# Design review: a nanobody against acyl carrier protein phosphodiesterase

The target is acyl carrier protein phosphodiesterase from Alteromonadaceae.

Target sequence: MNYLAHIHLAHITDTSMLGNFFGDFVKGSDLSHLNDEHQLGIQLHRRIDSYTDSHAQVKALRALFPKSIRRMSGIVIDIYFDHLLCANWAQFTDRELDKLLGHFYAEVEQYPHSISERFQQVREGLLTHRWLSDYQYAESCERSFLQIERRLGHRVLFANEAIEFIQHNEQELQSSFLAFYPELIEFSHAKVEELVHKQSRI

Starting nanobody, numbered sequentially along the chain: EVQLVESGGGLVQAGGSLRLSCAASGFDVDEYAMGWYRQAPGKQRVVVASIFADIPINYPDSVKGRFTISRDNAKNTVYLQMNSLKPEDTAVYYCAKLSGLSESATHWGQGTQVTVSS

A model of the two together, with the target as the first chain:
């Protein structure tokens, strides 16, 4: 899943939004520089990503992609699912999007440590432009795809074909998201109970 | 079922070279970021190389210029070429399947031991 989905899943499972966000930047098993709450958030983030990658709905969507960009299908789905989450926000939470993001930005701003060089770059852009709410608009996905093309040194070009795929498959993408995301929510709740139990040694 | 099987570890003298292999099954290595990690005795597991779409994404300074990650899609296999090995490179080396470009490891191999003698 992409940034917004991890923040949302952290909120509804009562786990650290900042900890879940760190899952995109903290690598390996060395979590000793982080508190228990952030470690739990990273662990949940990794389980969510593993569950998503193996889910039948997600696998079926990846198989629909043109062969020329199928290597990018997971990234395209993850980003577009953040848009679909915004478009269906009221169905999945009682909290207003802008209020939830305001609390998340405050947590990011107050965190005093560098996690990685990439974290610092994303943090600067995030706090300056507050772009997570831009996923309400499908056109924000194009900007994200172009940013990824630049990050890959323009050696993998996929953005135009990804936009065309999305435009031709909107109904399938939406129906697959609406079938998938409730199951991911249920998985996330069950996984938090398991992870909390391990921390408490019960 | 996702499976990752590392091979090519062993004992080597300082200054020597080894090539590690990670045979993957249950997924296509072209569709995911893949990584090599290592765990020295008493230490945590840390990244030493990662790759996506034949583009190396990450090398920490401790291995940059000495280690090279690559893949062979026809064999569904990822490689780590390790040159100019030092005793501090002694560790268990793990292959990992990563989620997206964030390099969040979702699956691990069982590891292969690399021992560098002085």
């Amino acid at each position: 899943m992409n940034y917004l989905a991890h923040i949302h899943l952290a909120h509804i499972t009562d786990t650290s939004m900042l900890g879940n966000f760190f899952g995109d930047f903290v690598k390996g098993s060395d979590l000793s520089h982080l508190n228990d709450e952030h470690q739990l958030g990273i662990q949940l983030h990794r389980r969510i990503d593993s569950y998503t990658d193996s889910h039948a709905q997600v696998k079926a969507l990846r198989a629909l992609f043109p062969k020329s960009i199928r290597r990018m299908s997971g990234i395209v789905i993850d980003i577009y699912f953040d848009h679909l989450l915004c478009a269906n926000w009221a169905q999945f939470t009682d909290r207003e999007l802008d209020k939830l993001l305001g609390h998340f930005y405050a947590e990011v701003e107050q965190y005093p440590h560098s996690i990685s060089e990439r974290f610092q770059q994303v943090r600067e852009g995030l706090l300056t432009h507050r772009w997570l709410s831009d996923y309400q608009y499908a056109e924000s996905c194009e900007r994200s795809f172009l940013q990824i093309e630049r990050r890959l040194g323009h050696r993998v070009l996929f953005a135009n074909e990804a936009i065309e795929f999305i435009q031709h498959n909107e109904q399938e993408l939406q129906s697959s998201f609406l079938a998938f995301y409730p199951e991911l929510i249920e998985f996330s709740h069950a996984k938090v109970e398991e992870l909390v139990h391990k921390q408490s040694r019960i | 079922e996702v499976q990752l099987v590392e091979s090519g570890g062993g004992l080597v003298q300082a200054g020597g070279s080894l090539r590690l292999s990670c045979a993957a099954s249950g997924f296509d290595v072209d569709e995911y970021a893949m990584g090599w990690y290592r765990q020295a005795p008493g230490k945590q597991r840390v990244v030493v190389a990662s790759i996506f779409a034949d583009i190396p994404i990450n090398y920490p300074d401790s291995v940059k210029g000495r280690f090279t990650i690559s893949r062979d899609n026809a064999k569904n296999t990822v490689y780590l070429q390790m040159n100019s090995l030092k005793p501090e490179d002694t560790a268990v080396y793990y292959c990992a399947k990563l989620s997206g470009l964030s390099e969040s490891a979702t699956h691990w191999g069982q590891g292969t031991q690399v021992t560098v003698s002085s």

Nothing here is measured; all structures and effects on binding are a model's predictions.

## 1. A53T+I55W

Both edits are in CDR2, where A53 rests on target R71 and I55 lies against target L152 and R155. The variant is predicted to weaken binding, so the starting design remains the running best.

T53 still meets R71, but W55 touches only R155, and binder E31 loses its salt bridge to target R62. The indole may be too bulky to settle beside L152, although the threonine could share the blame.

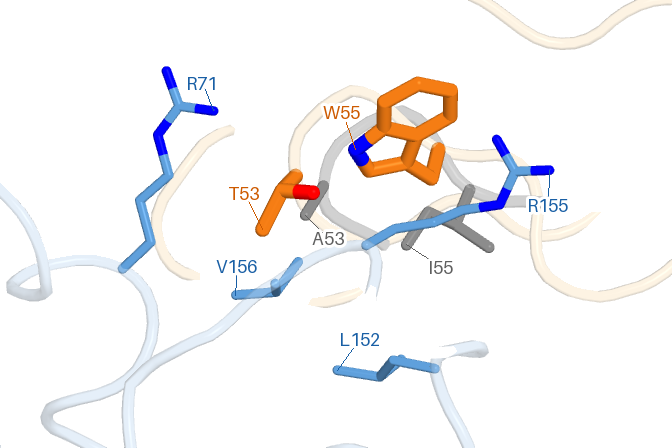
A53T+I55W beside target R71, L152, R155 and V156, with old side chains gray, new ones orange and target residues blue. These views use one predicted model apiece and draw its polar contacts as dashes; the description keeps to bonds found in a majority of the models.

## 2. Y32S+I55M

Y32 in CDR1 lies against target D53 and R62, while binder I55 contacts target L152 and R155. Computed binding goes down, and neither edit is kept.

S32 has no stable partner, and M55 holds L152 but lets go of R155. Serine is probably too short to cover the surface the ring occupied, though the effects of the two edits cannot be separated.

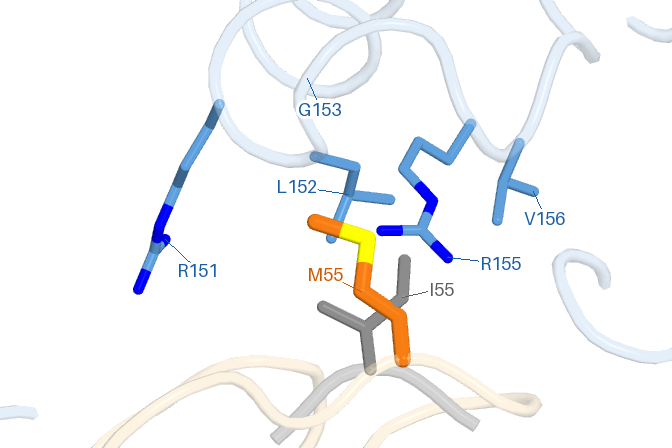
I55M with target R151, L152, G153, R155 and V156.

## 3. Y32F+A105P

Binder Y32, set against target D53 and R62, loses its hydroxyl. In CDR3, proline replaces A105, which only grazes target R46. The pair is predicted to be helpful and becomes the running best.

F32 keeps the ring's contacts, and P105 rests against R46. Binder L101 gains target I148 and binder S102 gains a backbone hydrogen bond to target K27, while binder E103 loses its salt bridge to that lysine. Proline restricts the backbone and may hold CDR3 in a suitable shape, but neither edit is tested alone.

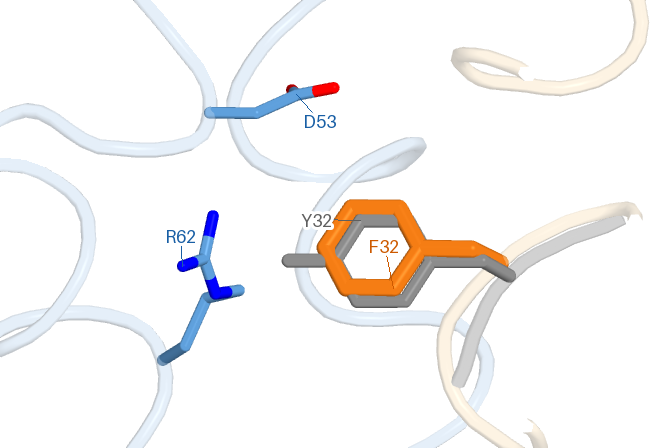
Y32F with target D53 and R62.

## 4. D30G+D54N+L101I+S102Y

D30 in CDR1 forms a salt bridge with target R71, and D54 in CDR2 brushes target R71 and R155. In CDR3, L101 sits among target I75, I148 and R151, while S102 touches target D24 and makes a backbone hydrogen bond to target K27. The combination is predicted to destabilize the complex severely and is dropped.

The model cannot place this variant reliably, so its contacts are unknown. Removing acids near arginines could be costly, as could reshaping the side chains at the CDR3 tip.

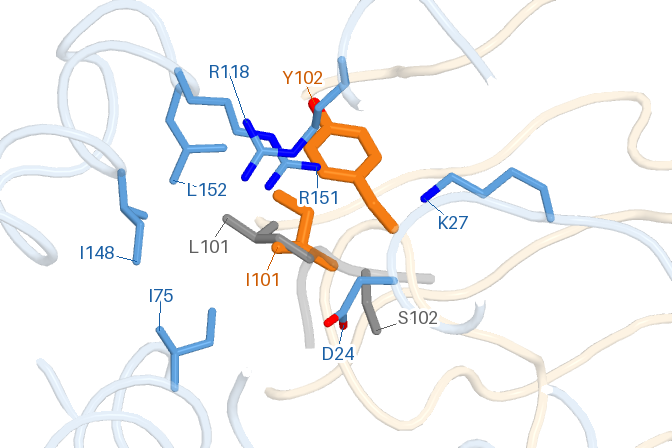
L101I+S102Y laid onto the earlier design's pose, with target D24, K27, I75, R118, I148, R151 and L152.

## 5. F52D

F52 in CDR2 covers a hydrophobic patch formed by target M72, I75 and L152. With aspartate there, the nanobody is expected to be a much weaker binder, and F52 stays.

No dependable binding arrangement emerges. The likely reason is that a small carboxylate loses the ring's packing and is costly to strip of water against a nonpolar surface.

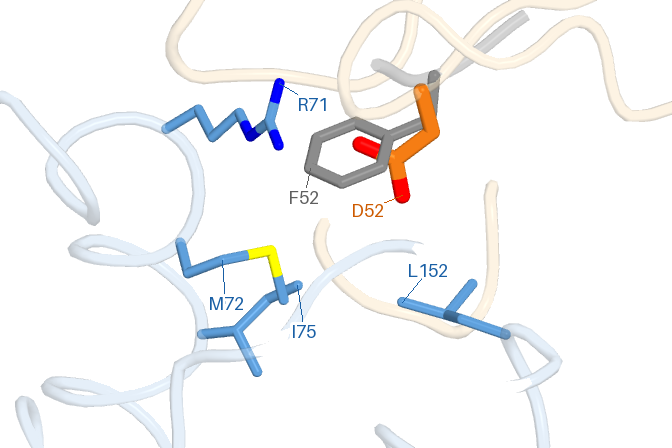
F52D with target R71, M72, I75 and L152.

## 6. G100Y

G100 in CDR3 makes only glancing contact with target I75. Tyrosine is predicted to be harmful, so the glycine is retained.

The new ring does lie against I75, but hydrogen bonds shift around it. Binder S99 switches from target D53 to D49, binder S104 loses target D49, and binder R45 loses a backbone bond to target S29. Making room for the ring appears to cost more than the added packing returns.

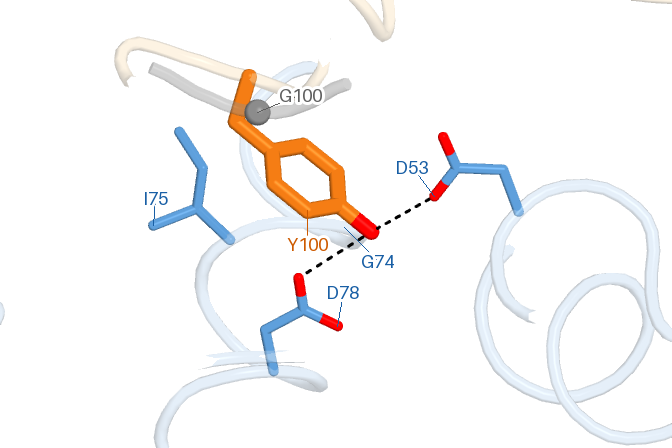
G100Y with target D53, G74, I75 and D78.

## 7. F32Y+L101Y+S102H+H107N

Binder F32 contacts target D53 and R62. In CDR3, L101 meets target I75, I148 and R151, S102 meets target D24 and K27, and H107 skims target S50. Computed binding goes down sharply, leaving the running best unchanged.

Y101 keeps the leucine's partners and adds a hydrogen bond to R151, while H102 adds one to target N2. However, Y32 loses R62, N107 has no lasting contact, and binder D30 and A53 both leave target R71. Larger residues at the CDR3 tip may lever the other loops away, which would show how new hydrogen bonds can accompany a poorer overall fit.

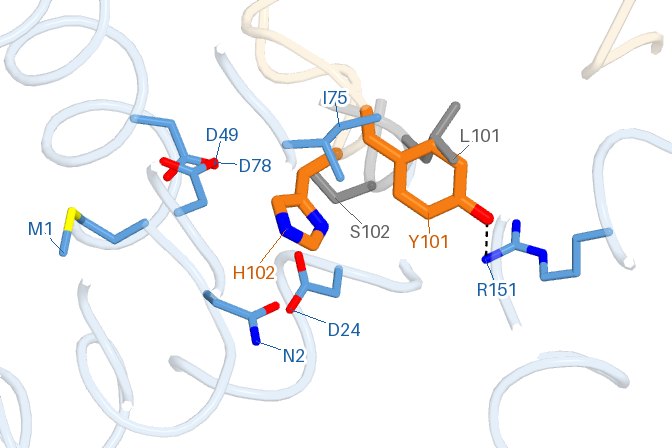
L101Y+S102H with target M1, N2, D24, D49, I75, D78 and R151.

## 8. E31W

E31 in CDR1 forms a salt bridge with target R62 and leans on target R70. This edit is predicted to weaken binding and is not carried forward.

W31 lies against both arginines and makes a backbone hydrogen bond to R62, but it cannot pair with their charge. Binder D30 also separates from target R71, and binder R45 loses a backbone bond to target S29. This basic patch seems to suit an acid better than a large aromatic ring.

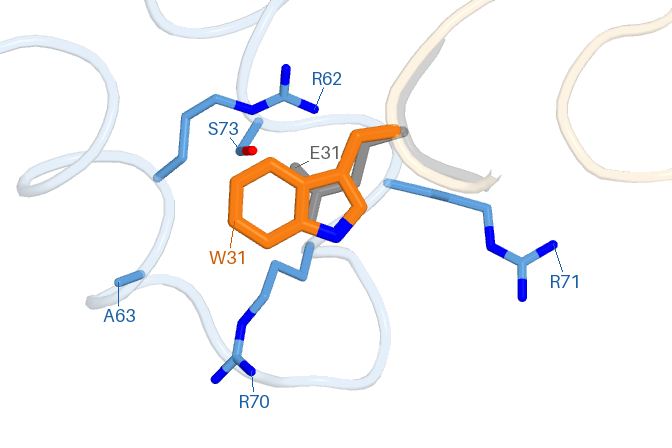
E31W with target R62, A63, R70, R71 and S73.

## 9. S102G

S102 in CDR3 rests on target D24 and makes a backbone hydrogen bond to target K27. Removing its side chain is predicted to stabilize the complex, and S102G joins Y32F+A105P in the running best.

G102 itself only brushes K27. Its neighbor E103 now contacts target D24 and forms a salt bridge with target R118, while binder S99 moves its hydrogen bond from target D53 to D49. The benefit is probably indirect, with glycine's small size and backbone freedom letting the loop settle differently.

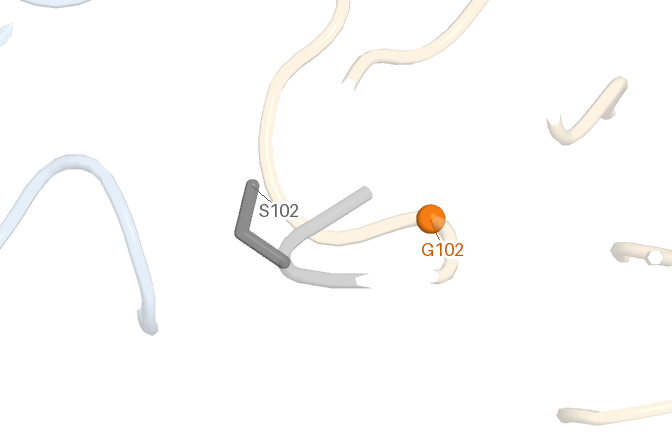
S102G with the old binder laid onto the new pose and no target residue close enough to draw.

## 10. F52L+S104T

Binder F52 covers target M72, I75 and L152, and S104 in CDR3 hydrogen-bonds to target D49. The variant is expected to be a weaker binder and is set aside.

T104 trades D49 for hydrogen bonds to target D24 and the G23 backbone, and touches target R46. Binder K97 gains a salt bridge to target D53. But L52 reaches only L152, binder I55 loses that same residue, and binder D30 leaves target R71. Thinner coverage of the hydrophobic patch is a plausible cause, while the threonine's share is unclear.

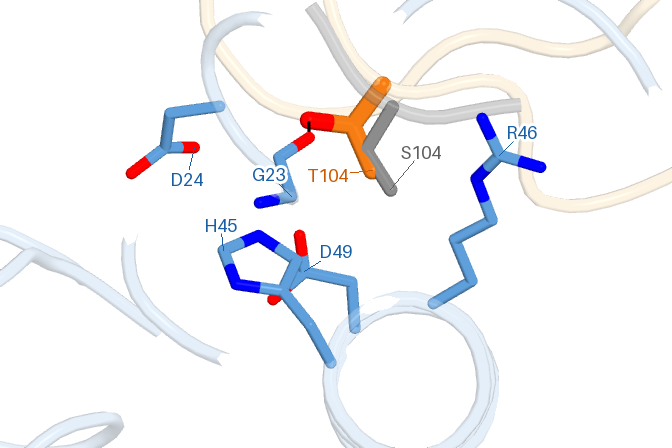
S104T with target G23, D24, H45, R46 and D49.

## 11. I55V

I55 in CDR2, lying against target L152 and R155, is shortened by one carbon. The edit is predicted to be harmless but brings no clear gain, so the running best keeps isoleucine.

V55 retains both partners, and binder D54 adds a backbone hydrogen bond to R155. A smaller branched, nonpolar side chain apparently does the same job.

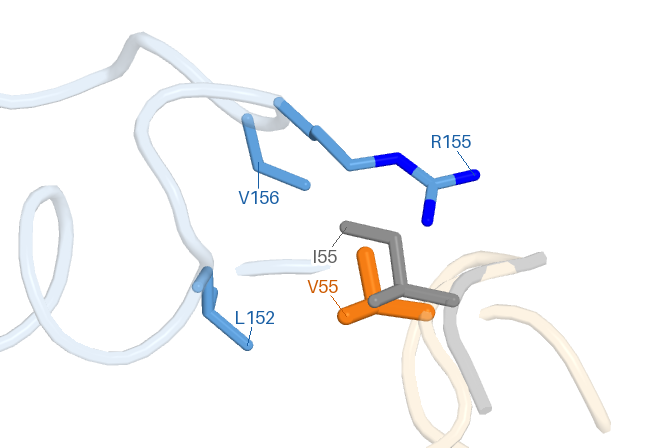
I55V with target L152, R155 and V156.

## 12. F52L

Leucine now replaces binder F52, the ring on target M72, I75 and L152, with no accompanying edit. Computed binding goes down, and the variant is discarded.

As in variant 10, L52 touches only L152 and binder I55 slips off that residue. Binder D30 loses its salt bridge to target R71, while binder K97 gains one to target D53. In this setting, leucine seems too small to span the patch as the ring does.

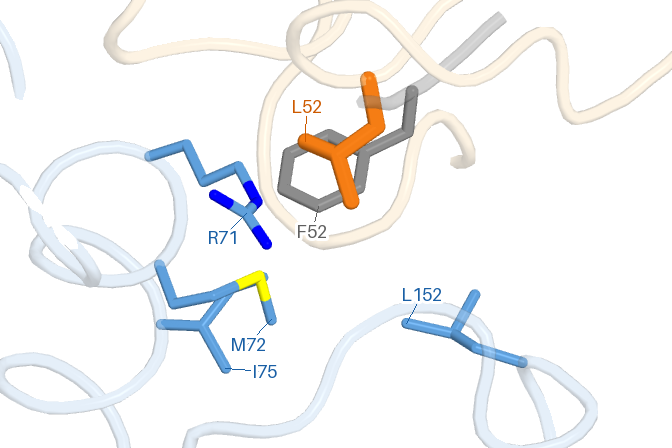
F52L with target R71, M72, I75 and L152.

## 13. D30W

Binder D30 lies against target R71 and forms a salt bridge with it. Tryptophan here is predicted to destabilize the complex, so the aspartate remains.

W30 still touches the arginine, but the charge pair is gone. Binder K97 gains a salt bridge to target D53, and the binder's own framework R71 no longer sits near the like charge of target R71. Neither change compensates, which suggests that this target arginine favors an acidic partner.

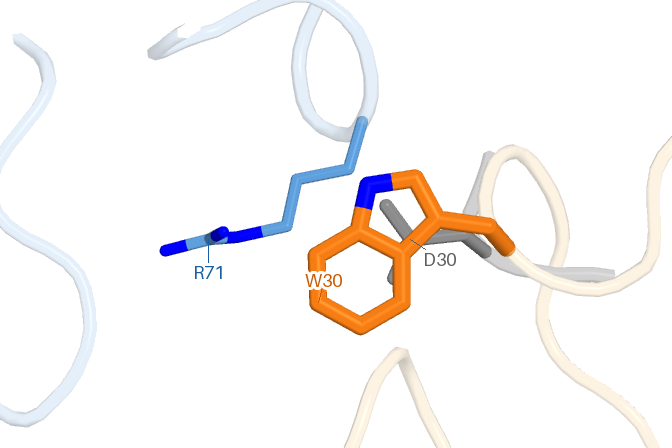
D30W with target R71.

## 14. K97Y

K97, at the base of CDR3, is only in marginal contact with target D53 in the running best. The edit is predicted to be very harmful and is not adopted.

Y97 lies against D53 and hydrogen-bonds to it, yet binder D30 parts from target R71 and binder I55 from target L152. The rigid ring may displace the neighboring loops, and it also removes a positive charge from beside an acidic stretch of the target.

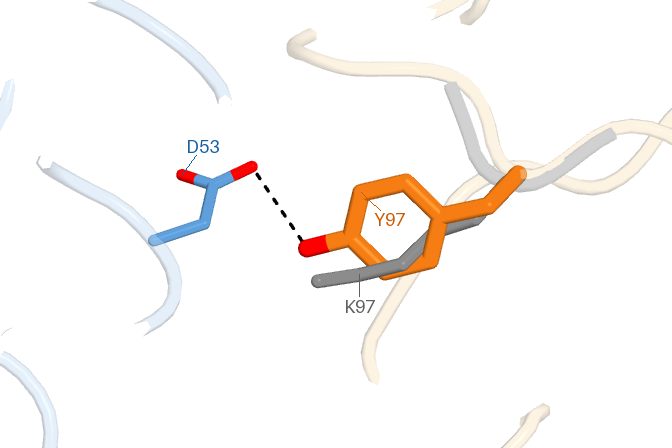
K97Y with target D53.

## 15. I55V+N58S+S99T+L101E

In CDR2, I55 contacts target L152 and R155, and N58 grazes target K27. In CDR3, S99 hydrogen-bonds to target D49, and L101 nestles among target I75, I148, R151 and L152. Together the edits are predicted to weaken binding greatly, and none is kept.

The model finds no trustworthy placement from which to read contacts. I55V alone is predicted to be harmless, so suspicion falls on the others. L101E is the likeliest cause because it puts a charge into a largely nonpolar site, but no variant isolates it.

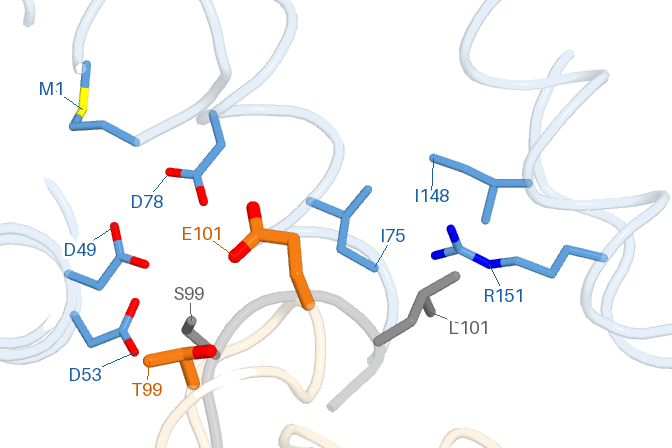
S99T+L101E with target M1, D49, D53, I75, D78, I148 and R151.

## 16. A33G+F52L+I57L+E103M

A33 in CDR1 and I57 in CDR2 have no consistent target contact. Binder F52 covers target M72, I75 and L152, while binder E103 touches target D24 and forms salt bridges with target R118 and R151. Computed binding goes up, and all four edits enter the running best.

G33 and L57 remain without steady partners, M103 merely brushes target K27, and L52 sits on I75. Binder A53 gains a backbone hydrogen bond to target R71 and contact with target V156. Binder D54 takes over the salt bridge to that arginine from binder D30, and the framework R71 is no longer near it.

Since F52L alone is predicted to be harmful, its companions must either offset it or change its surroundings. They may let CDR2 reseat against the target, but no single edit can be credited.

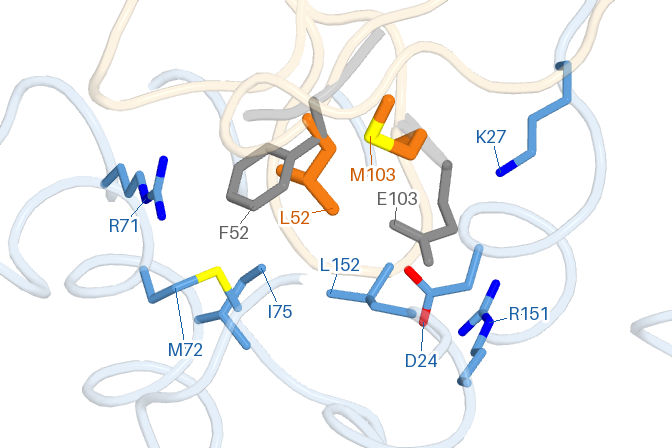
F52L+E103M with target D24, K27, R71, M72, I75, R151 and L152.

## The final design and what the predictions favor

Variant 16 is the best overall. It carries Y32F+A33G+F52L+I57L+S102G+E103M+A105P, has a confidently modelled interface, and is expected to be a much stronger binder than the starting design.

Final sequence: EVQLVESGGGLVQAGGSLRLSCAASGFDVDEFGMGWYRQAPGKQRVVVASILADIPLNYPDSVKGRFTISRDNAKNTVYLQMNSLKPEDTAVYYCAKLSGLGMSPTHWGQGTQVTVSS

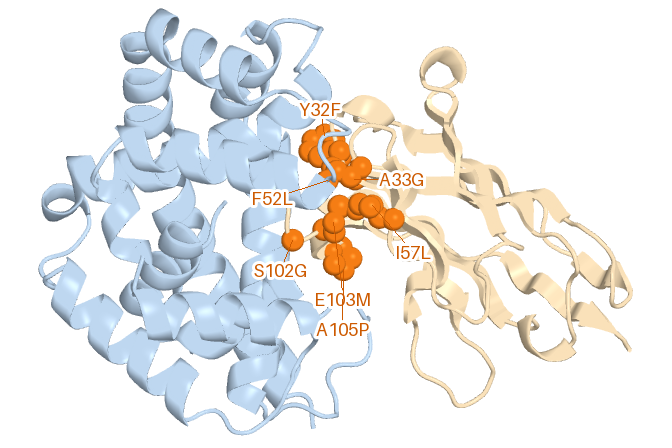
The final complex, with the target pale blue, the binder pale orange and side chains that differ from the start as orange spheres.

The predictions favor acids facing target R62 and R71. Binder E31 serves the former, and either D30 or D54 can serve the latter. The target's acidic stretch takes complementary partners: binder K97 pairs with target D53, and binder S99 hydrogen-bonds to target D53 or D49. An aromatic ring at binder position 32 lies alongside.

The target's hydrophobic surface around I75, I148 and L152 favors nonpolar side chains of fitting size: leucine at binder position 101, isoleucine or valine at 55, and phenylalanine at 52. Leucine at 52 features in a predicted gain only alongside the other edits of variant 16.

In CDR3, the predictions favor glycine at 100 and 102, and they favor P105, which lies against target R46, as tested together with F32. Binder T106 and H107 meet target S50, and framework Y37, Q44 and R45 extend the interface to target K27, D30 and S29, respectively, though the framework is untested.

The predictions argue against putting charge on the hydrophobic surface, leaving target R62 or R71 without an acidic partner, or adding large aromatics at binder positions 30, 31, 97 or 100. Those rings all find local contacts, but each comes with a lost salt bridge or hydrogen bond, so an edit is best judged across the whole interface.